# Sequence changes in a nanobody designed against a nickel-responsive regulator

The target was an archaeal nickel-responsive regulator.

Target sequence: MVVISVSLSAQELKEFEEVANRAGFSSRSDAVRDALSRFVSANSWASGMEGRVSCVVSIIYADRKKHHVHEVVHQYADIVHSSMHTHLEHRCVEQIVLDGDAEEVRKLLVELSAHKDVRITMSMF

Starting nanobody, numbered sequentially: QVQLVESGGGMVQPGGSLRLSCAASGFTFSRYLMSWVRRAPGKGPEWVSDILSNGGYKWYADSVKGRFTISRDNAKNTLYLQMNSLKPEDTALYYCARRARGKRGGFDHWGQGTQVTVSS

This is the structural model for those sequences.
Amino acid sequence: MVVISVSLSAQELKEFEEVANRAGFSSRSDAVRDALSRFVSANSWASGMEGRVSCVVSIIYADRKKHHVHEVVHQYADIVHSSMHTHLEHRCVEQIVLDGDAEEVRKLLVELSAHKDVRITMSMF
Amino acid sequence: QVQLVESGGGMVQPGGSLRLSCAASGFTFSRYLMSWVRRAPGKGPEWVSDILSNGGYKWYADSVKGRFTISRDNAKNTLYLQMNSLKPEDTALYYCARRARGKRGGFDHWGQGTQVTVSS
């Protein structure tokens, strides 16, 4: 086990502890470890994929981007298993199940995320 | 054994309509992207339309957009192609095809095809 130190403003610490308590963490250290785990996962999931992967990708984009998103997904249709689409206000919300080679999944995610108006999240199986 | 059997072809006048069906067996139909591909006399295969395994996405070649509608019924293991406003250039042998899954594109199984002839 390694001990580290961090500097926080009083306001930052107060807000963190309030949220950690509401979320049900039993200690400050447990909440921090969870936050670090999430940070690592969010910043490395795509680079760690190898072989065949299965995942769910959620994307949110403006209606005007629908044609572009649709064409990008088609370029990778061989790894697209299924999708669910709903429309809320002027945005499209889609969940796409991917199953295929990690390199192709990564390429698809990169192309989808290339536009700042397309929000994307991913969960691995 | 994977089997794909097309039906519903025939002769029709320009501007007419036909509905093609493809009965699938020997695999879990609902897990696969399915396609229609056509081959006109003297020409190579031309992709017509794709539909995702659950119907969530549909894609069309530019030459058929607005006239053709792909659909599927996963409970009946059947793929459909509704063809409206048919033109003589739509004359071809139409195949139901299963798209290979994974990083390599292409089709791993085909039917025997059903002939569509559009002539006055």

All structures and effects on binding were computed predictions, not measurements.

1. Asp50His with Trp59Gln, both in CDR2, gave much poorer predicted binding than the starting sequence. Asp50 had hydrogen-bonded to target His74, while Trp59 had lain against Val73 and His74 and bonded to the His70 backbone, all on one target helix. The variant could not be placed reliably, possibly because that grip was disrupted.

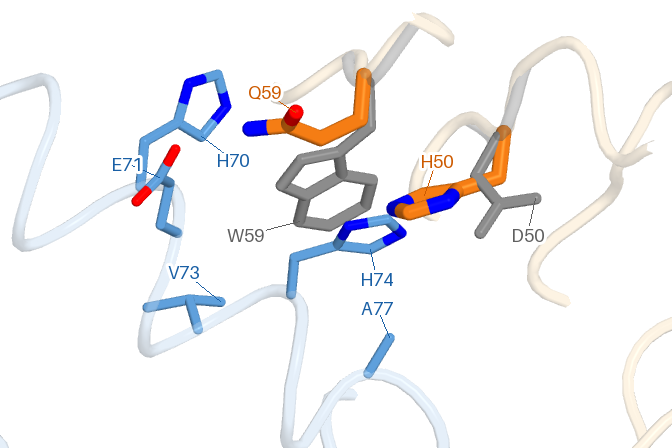
Trp59Gln and Asp50His overlaid on the parent pose, with old side chains gray, new ones orange and target residues, including His70, Val73 and His74, blue. Each close-up shows one of several predicted models, with close polar atoms joined by dashes; only those that persist from model to model count as bonds in the text.

2. For Leu52Val with Trp59Asn, the predicted outcome was a large loss of affinity. Leu52 in CDR2 had covered target Val80 through Ser83, where a loop enters a strand. Both replacements shortened side chains and probably reduced packing, although no dependable complex was obtained.

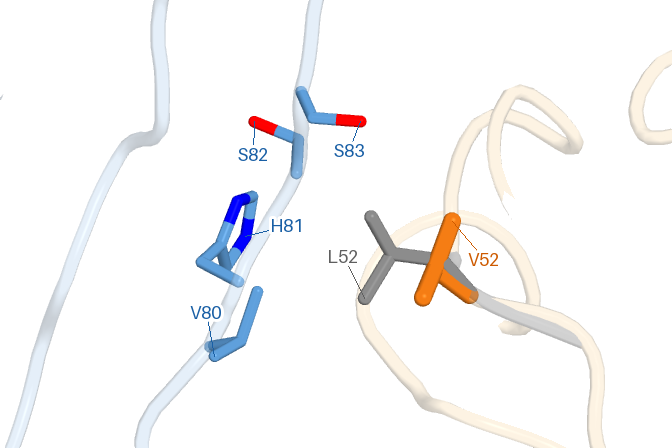
Leu52Val overlaid on the parent pose, beside target Val80 through Ser83.

3. With Lys58His in CDR2 and Arg99Asn in CDR3, the nanobody was expected to bind far less strongly. Lys58 had only grazed target His70, and Arg99 target His74. These marginal contacts did not explain the loss, and the variant's binding position was uncertain.

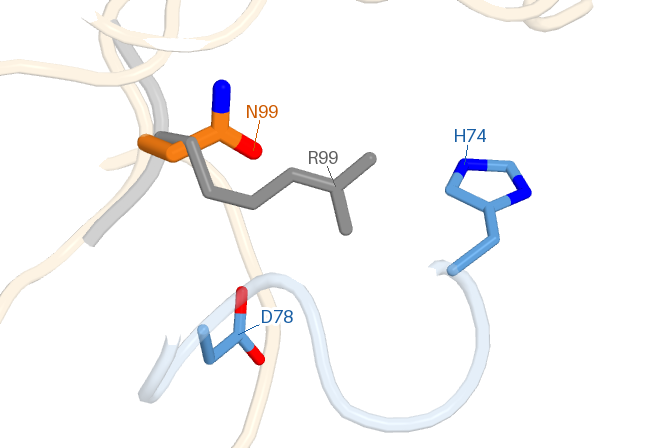
Arg99Asn overlaid on the parent pose, near target His74 and Asp78.

4. The CDR3 replacements Gly102Ala and Arg104Glu seemed to hurt modelled binding severely, leaving no well-defined complex. Gly102 had shared a backbone hydrogen bond with target Asp78, which Arg104 had brushed. Alanine may have restricted the loop's shape, or glutamate may have repelled the aspartate.

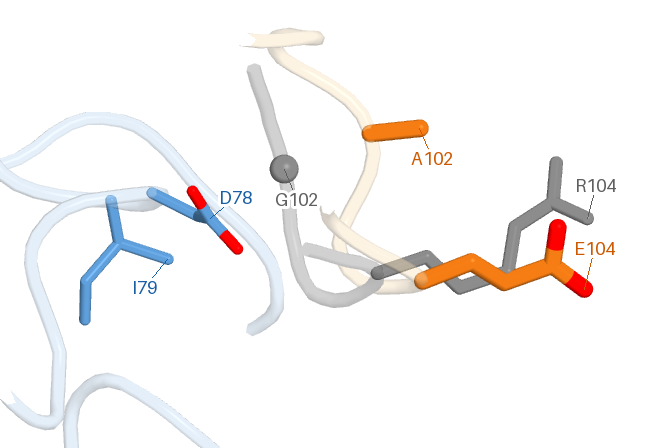
Arg104Glu and Gly102Ala overlaid on the parent pose, near target Asp78 and Ile79.

5. Once Ser53Gly in CDR2 and Arg101Lys in CDR3 were introduced, the predicted interaction persisted essentially unaltered. Glycine gave up the serine's hydrogen bond to the target His81 backbone. Arg101 had sat near the similarly charged target Arg52, whereas Lys101 only skimmed His81. A lost bond and eased repulsion may have cancelled out, and neither replacement was kept.

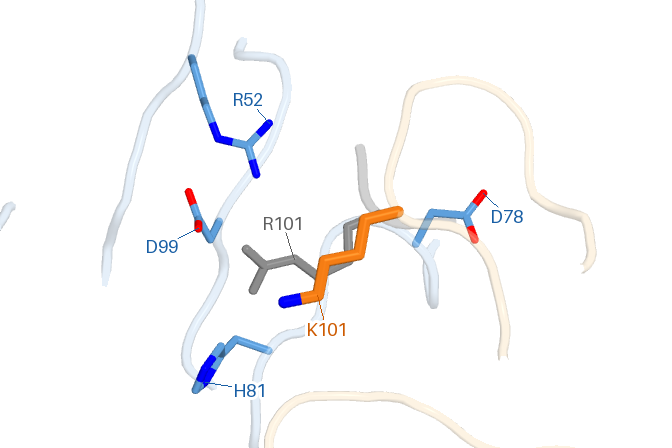
Arg101Lys among target Arg52, Asp78, His81 and Asp99.

6. Leu33Val, Arg101Lys and Lys103Arg left predicted binding about the same. In CDR1, Val33 rested on target Ala77 as leucine had. Lys101 made no lasting contact, while the previously unengaged position 103 bonded through its backbone to target Asp78. Trp59 gained packing against target Ala77, and Leu52 lost it against His81. The starting sequence remained the parent sequence.

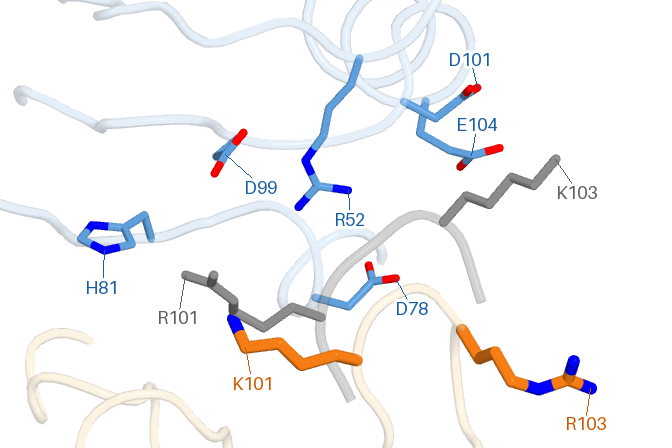
Arg101Lys and Lys103Arg near target Arg52, Asp78, His81 and Glu104.

7. For Trp59Ser with Lys103Phe, the computed outcome was a steep loss of affinity, with no reliable placement. Lys103 had lacked a stable partner, so removing the tryptophan ring from target Val73 and His74 was the likelier cause, although it was not tested alone.

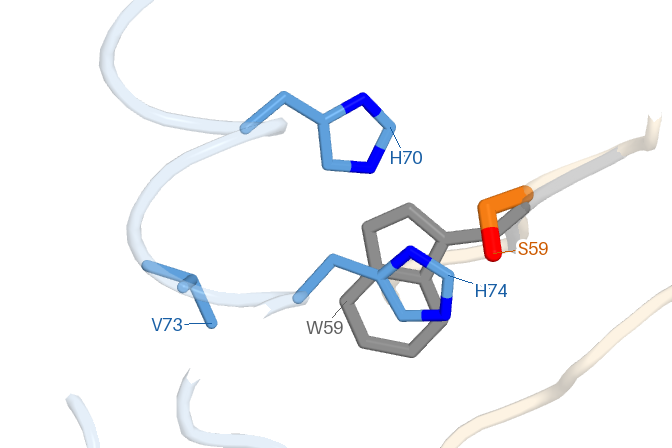
Trp59Ser overlaid on the parent pose, beside target His70, Val73 and His74.

8. With Arg104Lys and Gly106Ala in CDR3, the nanobody was predicted to bind more strongly. Arg104 had made only glancing contact with target Asp78, but Lys104 packed against target Tyr76 and formed a salt bridge with target Glu104. This pairing plausibly contributed. Position 106 had no consistent contact before or after, though alanine might have influenced the loop's shape. This design became the parent sequence.

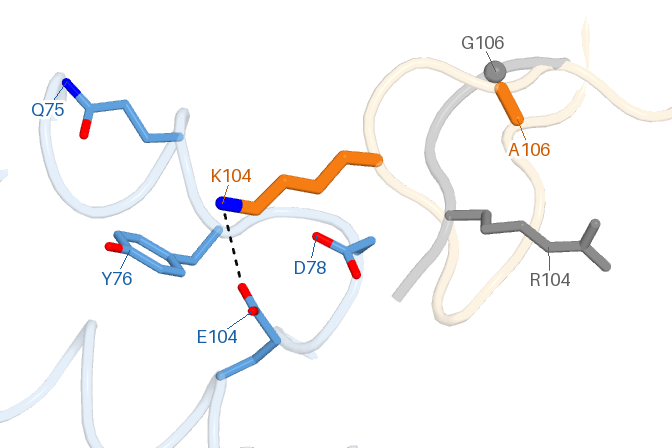
Arg104Lys and Gly106Ala near target Tyr76, Asp78 and Glu104, with the earlier binder overlaid on the new pose.

9. Leu33Val with Ser53Gly seemed to help modelled binding. Both sites loosened: Val33 only grazed target Ala77, and Gly53 lost the bond to the target His81 backbone. Leu52 also came off His81, but Arg101 gained hydrogen bonds to the target backbone at Asp78 and Val80. The smaller residues may have let arginine settle there, which would fit their lack of benefit alongside Lys101 in designs 5 and 6. Both were carried forward.

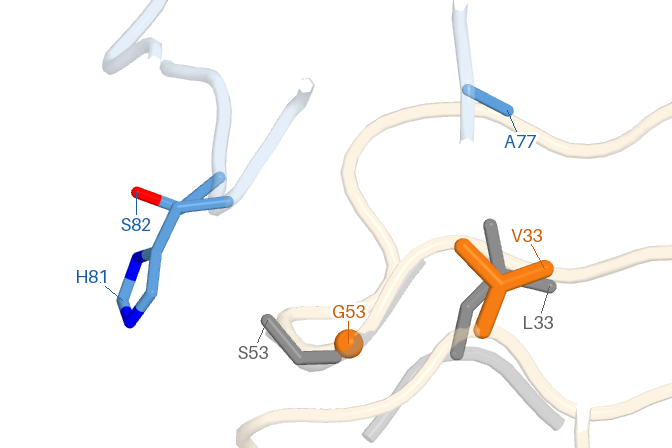
Ser53Gly and Leu33Val near target Ala77, His81 and Ser82.

10. Once Arg101Leu and Lys104Arg were introduced, the predicted interaction weakened. Leucine's nonpolar side chain could not reproduce the bonds from Arg101 to the target backbone at Asp78, Val80 and Asp99. Arg104 kept the contacts with target Tyr76 and Glu104 and added packing and a hydrogen bond at Gln75, while binder Arg31 met target His81. The loss therefore probably arose at position 101. The parent sequence was retained.

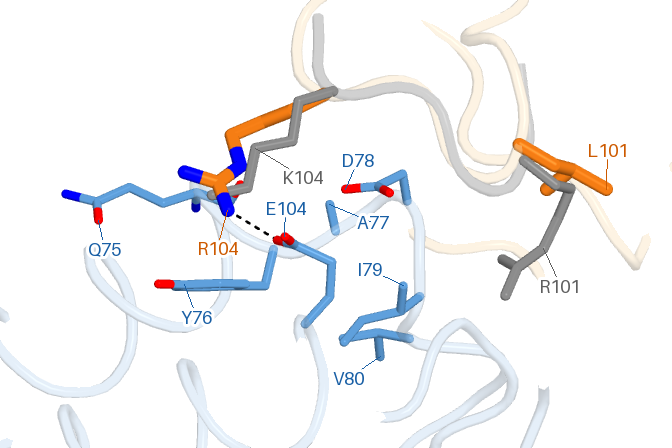
Lys104Arg and Arg101Leu beside target Gln75 through Val80 and Glu104.

11. Asn54Ser with Tyr57Phe, both in CDR2, gave poorer predicted binding and was not kept. Ser54 still lay against target Ser82 but lost the bond to the Ser83 backbone. Phe57 preserved the ring's packing and reached target Ile96, yet lacked the hydroxyl that had bonded to Glu94. Arg101 also lost its bonds to target Val80 and Asp99, and Leu52 its packing against Ser83. The added nonpolar contact apparently could not compensate.

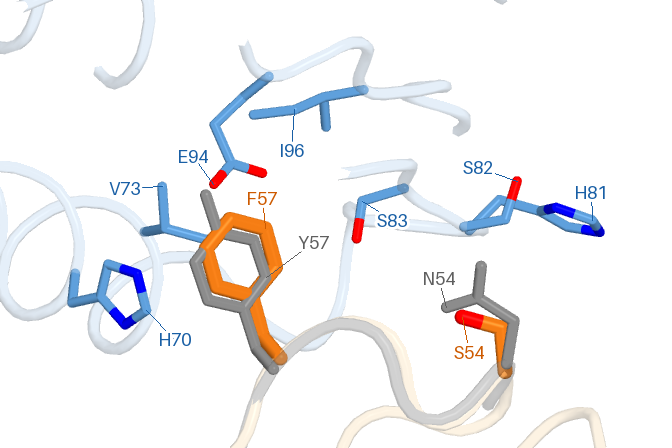
Tyr57Phe and Asn54Ser near target Ser82, Ser83, Glu94 and Ile96.

12. For Leu52Thr, Asn54Asp and Lys103Arg, the predicted outcome was a gain of affinity. The nanobody shifted, with Thr52 contacting target Ala77 and Val80 and leaving Ser82 and Ser83. Asp54 kept the asparagine's contacts, adding packing against target His81 and a further hydrogen bond to Ser83, whose hydroxyl suits a carboxylate. The Gly56 backbone bonded to target His85, and Val33 settled against Ala77 and Asp78. CDR3 loosened: position 103 lost its bond to target Asp78, Gly102 its pairing with that residue's backbone, Arg101 its bond to Val80, and Lys104 its packing against Tyr76. A closer CDR2 fit may have outweighed these losses. This design became the parent sequence.

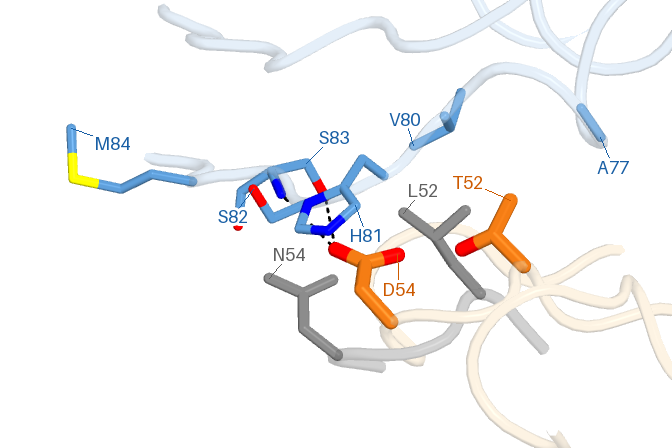
Asn54Asp and Leu52Thr beside target Ala77 and Val80 through Met84.

13. With Val33His and Trp59Tyr, the nanobody was expected to bind much less strongly, and no convincing complex emerged. Val33 had contacted target Ala77 and Asp78, and Trp59 had spanned Val73, His74 and Ala77. Histidine may have been too bulky or polar, or tyrosine an inadequate substitute for the larger ring.

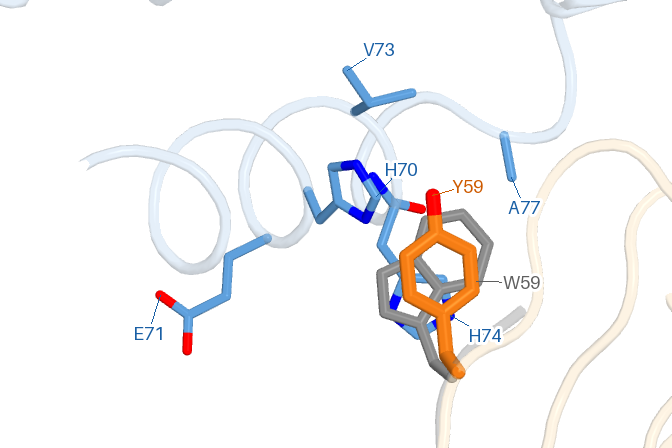
Trp59Tyr beside target His70, Val73, His74 and Ala77.

14. Thr52Leu, Asp54Asn and Arg101Lys seemed to hurt predicted binding greatly. The nanobody shifted, and positions 52 and 54 resumed their earlier contacts, without the extra bond to target Ser83. Lys101 lost the arginine's bond to the target Asp78 backbone, and Gly56 its bond to His85. Val33 and Tyr57 also lost some packing. Lys104 regained target Tyr76 and the Glu104 salt bridge, apparently too little to compensate. The parent sequence was retained.

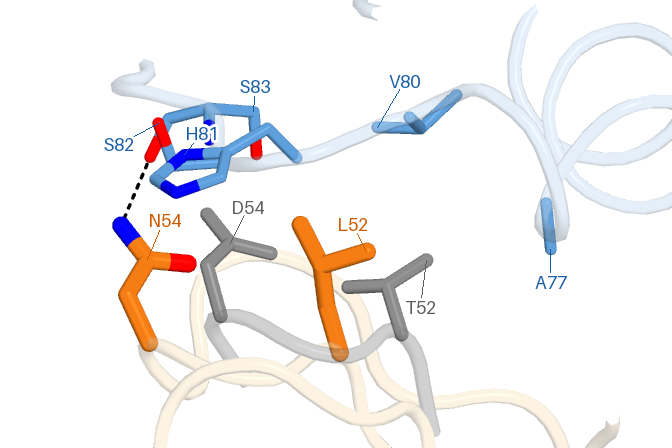
Asp54Asn and Thr52Leu beside target Ala77 and Val80 through Ser83.

15. Once Thr52Tyr and Trp59Gln were introduced, the modelled interaction weakened sharply, and its geometry became uncertain. Tyrosine may have crowded the threonine's site at target Ala77 and Val80, while glutamine lacked the broad ring that had covered the target helix.

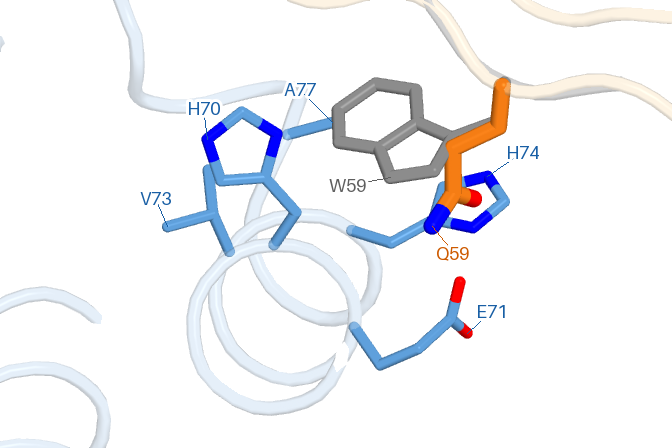
Trp59Gln overlaid on the parent pose, beside target His70, Val73, His74 and Ala77.

Design 12 was best overall, with a confidently modelled interface and far better predicted binding than the start. It carried Leu33Val, Leu52Thr, Ser53Gly, Asn54Asp, Lys103Arg, Arg104Lys and Gly106Ala.

Final sequence: QVQLVESGGGMVQPGGSLRLSCAASGFTFSRYVMSWVRRAPGKGPEWVSDITGDGGYKWYADSVKGRFTISRDNAKNTLYLQMNSLKPEDTALYYCARRARGRKGAFDHWGQGTQVTVSS

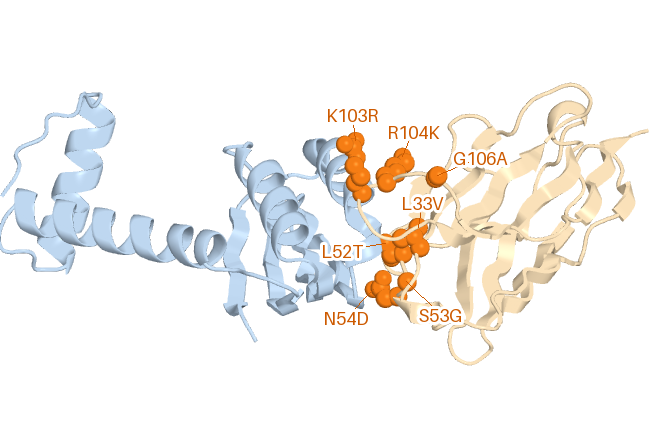
The final complex, with the target pale blue, the binder pale orange and side chains that differ from the start as orange spheres.

Because replacements were always combined, preferences at single positions remained inferences. The predictions favored an interface led by CDR2, with the large Trp59 ring on the target helix at Val73, His74 and Ala77, supported by binder Asp50 and framework Trp47 at His74. On the target strands, they favored packing combined with hydrogen bonds, from Tyr57 to target Glu94 and from Asp54 to target Ser83. Compact residues suited binder positions 33, 52 and 53. In CDR3, the favored design had Arg101 and flexible Gly102 bonding to target Asp78, and lysine at 104.

The predictions argued most consistently against replacing Trp59, since every design that did so fared much worse. More tentatively, they disfavored bulky rings at binder positions 33 and 52, an acid at 104, removal of the Tyr57 hydroxyl, and loss of Arg101 once it had engaged the target backbone.